# Mutating a nanobody against a Planctomycetales stress protein

The target was a stress protein from Planctomycetales, or possibly one domain of it: MAVQHMVWIRFKPEVSPERIRDHLDNLRSVRDRVPGVVELVIGENFTDRADGYTHGMIVTFNDRASLESYLPHPEHVKAAGPLRDDAQLMAMDIEH

The starting binder was a nanobody, numbered here sequentially along its chain: QVQLQESGGGLVQPGGSLRLSCAASGSTISTYYMGWYRQDPGKGRELVALITRSGSTYYAGSVKGRFTISRDNAKNTVYLEMSSLKPEDTAVYYCNADRIDRDYKYSDFWGQGTQVTVSS

A model of the two together, with the target as the first chain:
């Protein structure tokens, strides 16, 4: 069953637009560097229903095992690690 | 492409301090994500610390609060300040440069490593 890993990102007010762009570039690089990622999309929220979260990311996997391998993968840690100091994150995972 | 040379490793007593340096040549590091990794024999390389192009940092939980990564783009050099060293910090430490460009392929470069030994 396919897995959708959904992440809401709320950058802290003091984080500059340049630093935000760096984080987005780093996250996008994961698509091509981590085995098992079928699709990765990330973009700026354009509605007012996100409770102050500014960006959304969806990562698609073929199965739960691929998600489980992704989370500790060095390239994912390299992207997500610096992000956690600059943003509040919320995540949800679903199967379909 | 960039060439990386680590220095500053050595033998130190528990509780001691070291400063590792990573001098880059062939290209400016200003467009690179820089990192320090470490490796015990027979194991893969473990991420220790990262610093992004814009200065955001990350530390492995085992070193957070004891190690500090910094970059000096003018000197084309990255540093790892290591304090409160423990025997479990003993490893070969590698510098890594990773260029992430919207218009180019991702690639990374590694130094040759510097040995850090914390005597028990």
């Amino acid at each position: 069953m396919a897995v959708q890993h959904m992440v809401w990102i709320r950058f802290k007010p003091e984080v500059s637009p340049e630093r935000i762009r760096d984080h987005l570039d780093n996250l996008r690089s994961v698509r091509d560097r981590v085995p098992g990622v079928v699709e990765l999309v990330i973009g700026e929220n354009f509605t007012d229903r996100a409770d102050g979260y500014t960006h959304g990311m969806i990562v698609t996997f073929n199965d739960r095992a691929s998600l489980e391998s992704y989370l500790p993968h060095p390239e994912h840690v390299k992207a997500a690690g610096p992000l956690r100091d600059d943003a509040q994150l919320m995540a949800m995972d679903i199967e379909h | 492409q960039v060439q990386l040379q680590e220095s500053g490793g050595g033998l130190v007593q528990p509780g001691g301090s070291l400063r590792l340096s990573c001098a880059a040549s062939g290209s400016t590091i200003s467009t690179y994500y820089m990192g320090w990794y470490r490796q015990d024999p027979g194991k893969g390389r473990e991420l220790v610390a990262l610093i992004t192009r814009s200065g955001s940092t990350y530390y492995a939980g085992s070193v957070k609060g004891r190690f500090t990564i910094s970059r000096d783009n003018a000197k084309n050099t990255v540093y790892l300040e290591m304090s409160s060293l423990k025997p479990e910090d003993t490893a070969v430490y590698y510098c890594n440069a990773d260029r992430i460009d919207r218009d180019y392929k991702y690639s990374d470069f590694w130094g040759q490593g510097t040995q850090v030994t914390v005597s028990s």

All structures and changes in affinity described below were computed, and none was confirmed by experiment.

1. The first design carried S56K in the binder's CDR2, where serine had formed hydrogen bonds with the target's R19 and D86. Predicted affinity fell sharply, and the variant could not be placed reliably on the target. Lysine might have paired with D86, but it is much longer than serine and would have brought a positive charge toward R19, so crowding and repulsion were both plausible causes. The starting design remained the current lead.

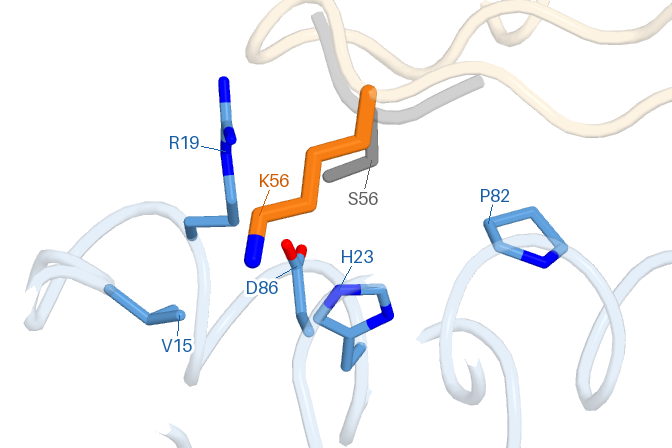
S56K is overlaid on the earlier design's pose near target R19, H23 and D86, with the old side chain in gray, the new one in orange and target residues in blue. Throughout, dashed lines are the polar contacts of just the one model drawn; the description keeps to bonds found in a majority of the models.

2. D103S + Y106N changed two CDR3 residues, neither of which had kept a steady contact with the target. The design was predicted to bind more tightly and became the current lead. S103 only grazed the target's D32, and N106 made no lasting contact, so the contacts offered little explanation. Removing a negative charge near D32 may have helped, or the loop may have settled differently, but the contribution of each mutation could not be separated.

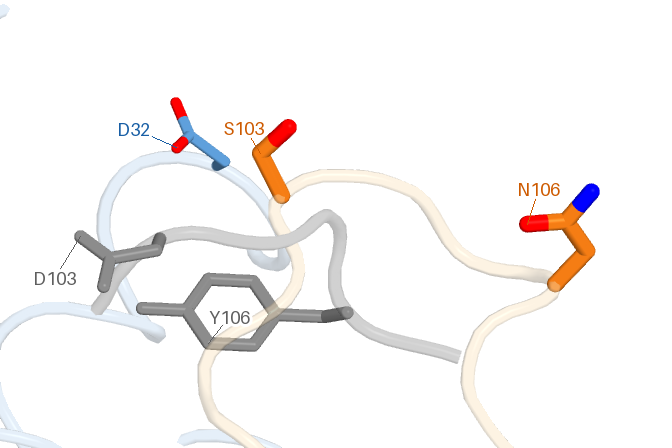
D103S + Y106N is shown with target D32, the old binder being overlaid on the new pose.

3. R53I replaced a CDR2 arginine that lay against the target's D22 and formed salt bridges with D22 and D25. Predicted affinity dropped steeply, and the mutation was discarded. No dependable binding arrangement emerged. Isoleucine is short, branched and uncharged, so the likely cost was leaving these aspartates, which sit about a helical turn apart, without their positive partner.

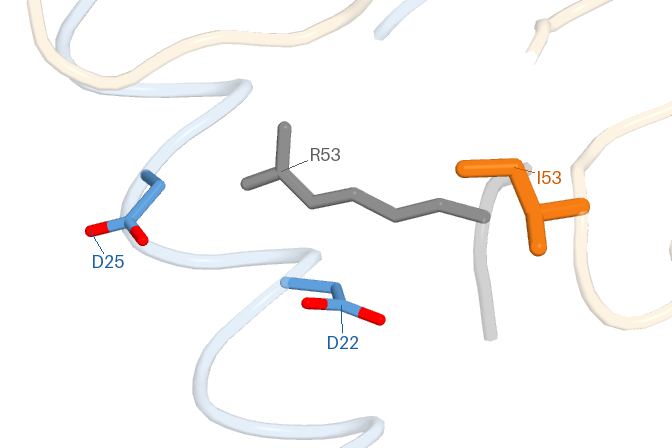
R53I is shown beside target D22 and D25.

4. S54T added a methyl group to a CDR2 serine that rested against the target's R19 and D22, hydrogen bonding to both through backbone interactions and making a further hydrogen bond to D22. Predicted affinity rose, and this design took over as the current lead. Threonine kept a hydrogen bond to D22 and the backbone bond with R19, while extending its packing to the target's E18. Retaining the hydroxyl while covering more of the helix probably accounted for the gain. It came despite losses nearby: the binder's Y33 gave up its hydrogen bond to the backbone of D22, T52 its hydrogen bond to D22, and R53 its salt bridge with D25.

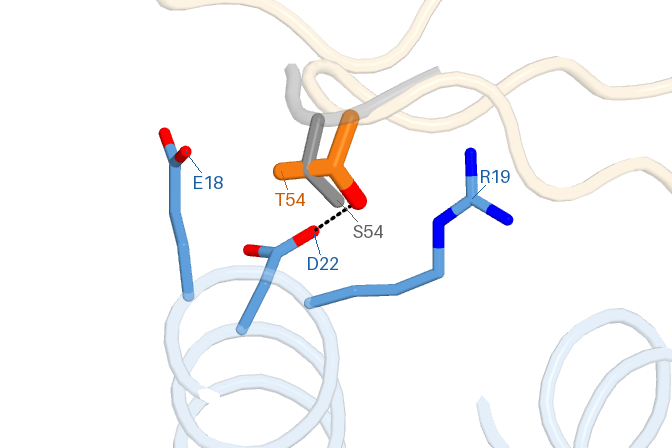
S54T is shown with target E18, R19 and D22.

5. T54N + S103Y altered both CDR2 and CDR3. T54 had fitted against the target's E18, R19 and D22, with hydrogen bonds to R19 and D22, whereas S103 had only brushed the target's R33. The pair was predicted to bind far more weakly and was not kept. Its position on the target was too uncertain for contacts to be assigned. Asparagine may have disturbed the close fit of the threonine, or tyrosine may have been too bulky at the edge of the interface.

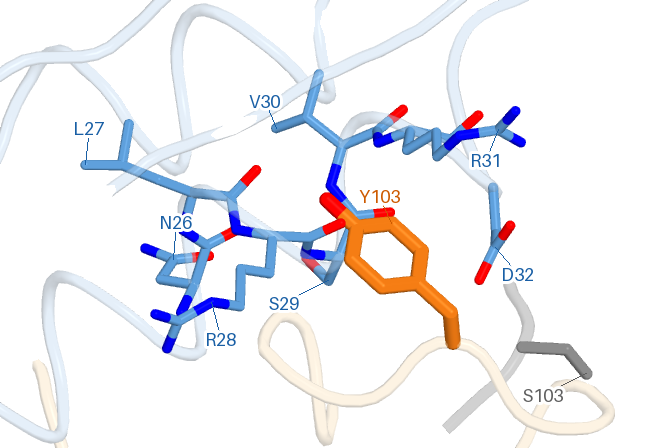
S103Y is overlaid on the earlier design's pose beside the target stretch from N26 to D32.

6. In I100H + S107G, both mutations lay in CDR3. I100 had packed against the target's N26, and S107 had hydrogen bonded to the target's R33. Predicted affinity fell, leaving the current lead unchanged. Histidine formed hydrogen bonds with the target's N26 and E75 and pressed against its N26, R33 and K78, while glycine made no steady contact. These added interactions may not have repaid the cost of burying a polar ring, losing the serine's hydrogen bond or making the loop more flexible.

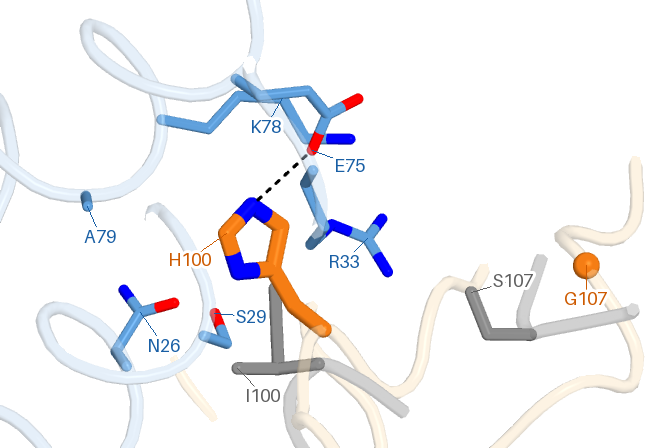
I100H + S107G is shown with target residues including N26, R33, E75 and K78.

7. Y58H exchanged one ring for another in CDR2, where tyrosine had lain across the target's V77, G81 and P82. Weaker binding was predicted, so tyrosine was retained. Histidine still met G81 and P82 but no longer reached V77 in this design. Valine, proline and the exposed helix surface at a glycine form a largely nonpolar patch, which the smaller, more polar ring probably covered less effectively.

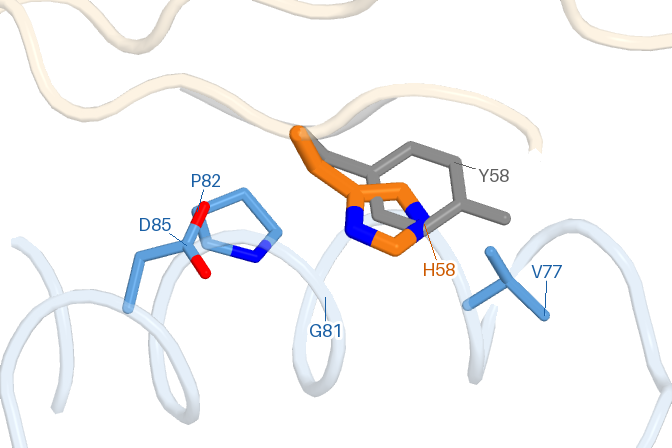
Y58H is shown with target V77, G81, P82 and D85.

8. T52N changed a CDR2 threonine that sat against the target's P82. The result was a large fall in predicted affinity, and the design was set aside. The modelled complex was not reliable enough to show what asparagine touched. Threonine offers both a methyl group and a hydroxyl in a compact shape, and a longer, polar amide was probably a poorer neighbor for the proline ring.

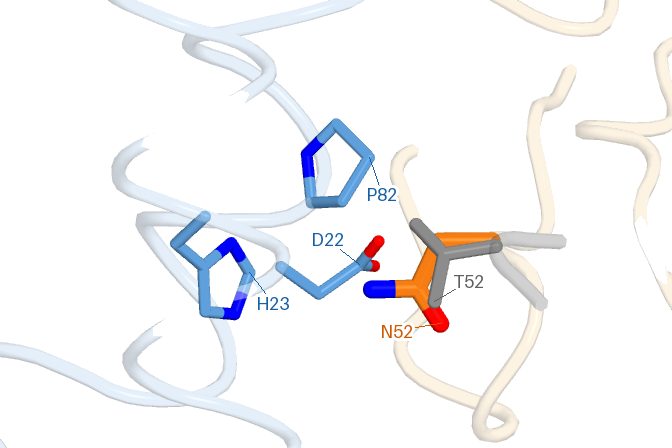
T52N is shown among target D22, H23 and P82.

9. R53D + S56R reversed one charge in CDR2 and introduced another. In the current lead, R53 packed against the target's D22 and formed a salt bridge with it, while S56 hydrogen bonded to the target's R19, H23 and D86. Predicted affinity fell heavily, and neither mutation was carried forward. The binder found no well-defined placement. Either change could have been responsible: aspartate would have faced the like charge of D22, and arginine, like the lysine in design 1, would have put a long, positive side chain into a site that serine had occupied.

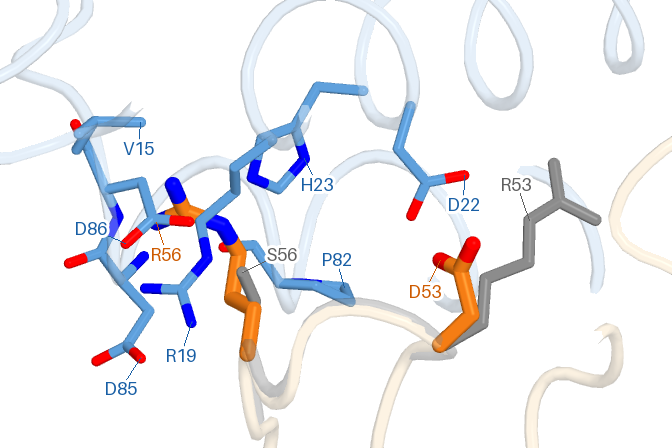
R53D + S56R is overlaid on the earlier design's pose near target R19, D22, H23 and D86.

10. I100S, made alone, replaced the CDR3 isoleucine that leaned on the target's N26. The design was predicted to bind more weakly than the current lead and was dropped. Serine gained a hydrogen bond to N26 and a backbone hydrogen bond with the target's S29, but lost the packing. Together with design 6, this suggested that nonpolar bulk was worth more here than extra hydrogen bonds, perhaps because such bonds largely replace ones already made with water.

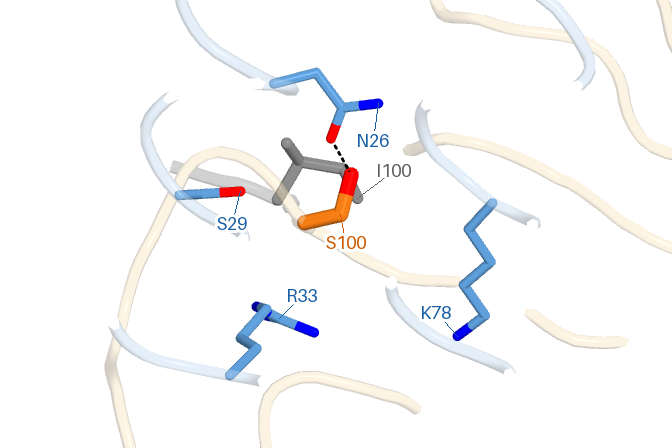
I100S is shown with target N26, S29, R33 and K78.

11. Y58E placed a carboxylate where the CDR2 tyrosine had covered the target's V77, G81 and P82. Predicted affinity fell a long way, further than it had with histidine, and tyrosine again stayed. No trustworthy complex was obtained. Glutamate lacks a flat ring and is costly to remove from water, and the target's nearby D85 may also have repelled it. The order of tyrosine, histidine and glutamate was consistent with a preference for a broad, uncharged aromatic surface.

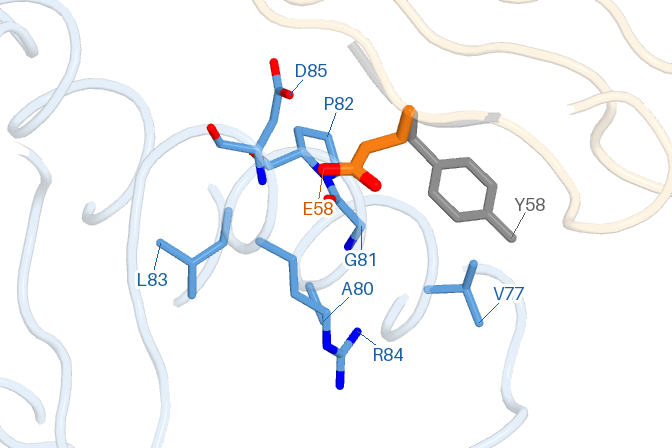
Y58E is overlaid on the earlier design's pose near target V77, G81, P82 and D85.

12. D98L + I100V modified two CDR3 contacts. D98 had formed salt bridges with the target's R33 and K78, although it also lay near the like-charged E75, and I100 had rested on the target's N26. Much weaker binding was predicted, and the current lead stood. The variant's orientation on the target was left unresolved. Loss of the salt bridges seemed the likelier cause, since isoleucine to valine is a modest change, but neither mutation was tested alone.

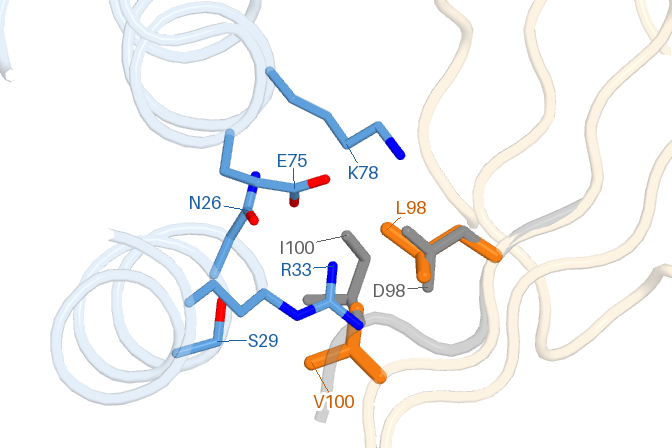
D98L + I100V is overlaid on the earlier design's pose near target N26, R33, E75 and K78.

13. R53I was made again, now in a binder containing T54, where R53 packed against the target's D22 and kept its salt bridge to that residue. As in design 3, predicted affinity fell sharply and the mutation was rejected. Once more there was no convincing placement. The arginine therefore appeared to matter even without its bridge to D25, pointing to its pairing with D22 as an anchor for CDR2.

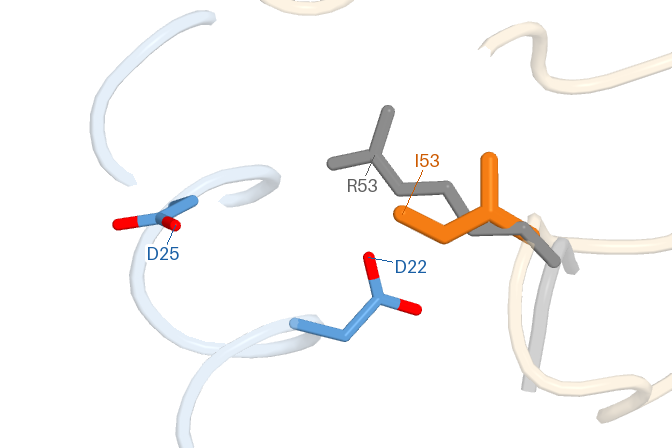
R53I is shown next to target D22 and D25.

14. T57F introduced an aromatic ring at a CDR2 position that had made a backbone hydrogen bond with the target's D85. Predicted affinity was essentially unchanged, so the current lead was retained. Phenylalanine only skimmed the target's G81, P82 and D85, and the hydrogen bond was no longer seen. Elsewhere, the binder's L47 came against the target's K78, and its R102 formed a salt bridge with the target's D32. These gains may have offset the loss, with the ring itself adding little.

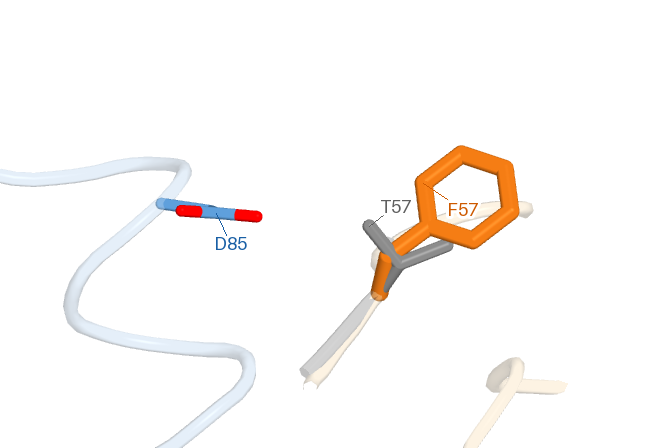
T57F is shown beside target D85.

15. Y33R replaced a CDR1 tyrosine that had hydrogen bonded to the target's D22 and packed against D22 and N26. Predicted affinity rose substantially, and the design became the current lead. The binder's new R33 formed a salt bridge with the target's E75, despite lying close to the positive charges of the target's own R33 and K78. The binder's R53 also regained its salt bridge with D25 and made a backbone hydrogen bond with D22, while I100 extended its packing to D25. Arginine probably helped by giving E75 a partner near the binder's acidic D98, and removing the ring may have let neighboring residues settle closer to the target.

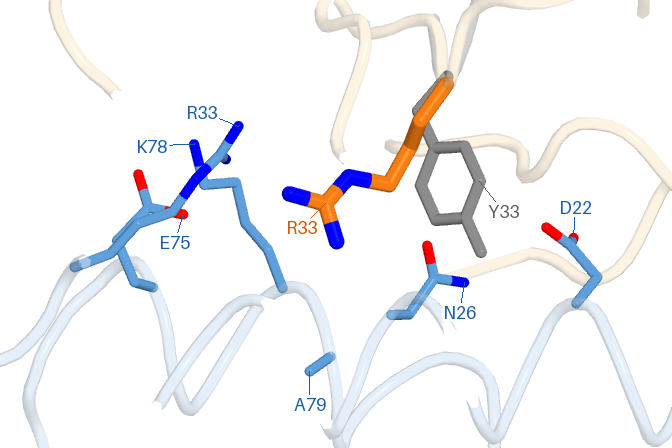
The binder's Y33R is shown with target residues including D22, N26, R33, E75 and K78.

16. L50Q + Y58H changed two CDR2 residues facing the same target helix. L50 had packed against K78 and P82, and Y58 against V77, G81 and P82. The design was predicted to bind much more weakly and was not adopted. Glutamine kept the contact with K78 but lost P82, whereas histidine this time retained the tyrosine's partners, including V77. Y58H alone had caused a smaller fall in design 7, which suggested an added cost from making position 50 polar, although the two designs were built on different leads.

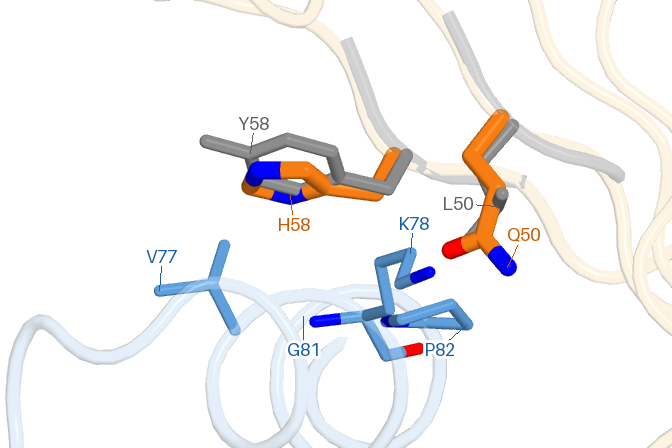
L50Q + Y58H is shown with target V77, K78, G81 and P82.

The best design overall was design 15, which carried Y33R + S54T + D103S + Y106N. It had a confidently modelled interface and was predicted to bind far more tightly than the starting nanobody. Its sequence was: QVQLQESGGGLVQPGGSLRLSCAASGSTISTYRMGWYRQDPGKGRELVALITRTGSTYYAGSVKGRFTISRDNAKNTVYLEMSSLKPEDTAVYYCNADRIDRSYKNSDFWGQGTQVTVSS

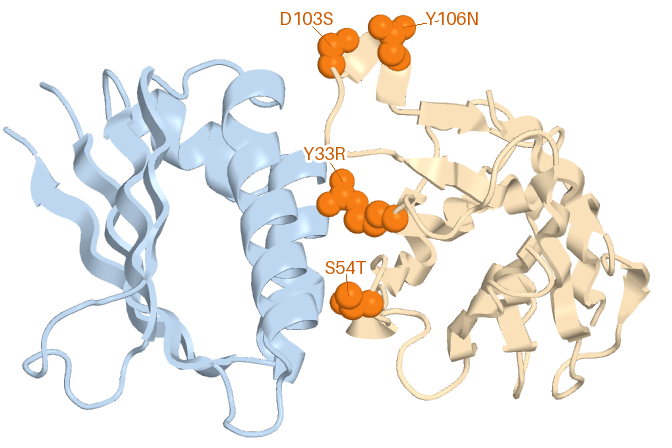
The final complex is shown with the target in pale blue, the binder in pale orange and the side chains that differ from the start as orange spheres.

The predictions favored a binder that matched three features of the target's helical surface. Along the stretch from E18 to N26, they favored arginine at binder position 53 to pair with D22 and D25, threonine at 54 to combine hydrogen bonding with close packing, and nonpolar isoleucine at 100 against D25 and N26. On the patch formed by the target's V77, G81 and P82, they favored tyrosine at 58 and compact threonine at 52, probably supported by leucine at 50, with a small serine at 56 reaching the adjacent H23 and D86. At the charged cluster of the target's R33, E75 and K78, they favored arginine at binder position 33 for E75 and, less certainly, aspartate at 98 for the basic residues. The binder's Y37, L47, Y104 and S107 also met this cluster in the final model, but their individual importance was not established.

The predictions disfavored removing the positive charge at binder position 53, putting long basic side chains at 56, and making 52, 58 or 100 more polar. Additional hydrogen bonds did not by themselves raise predicted affinity. The single mutations that did either enlarged an existing fit slightly or supplied a complementary charge.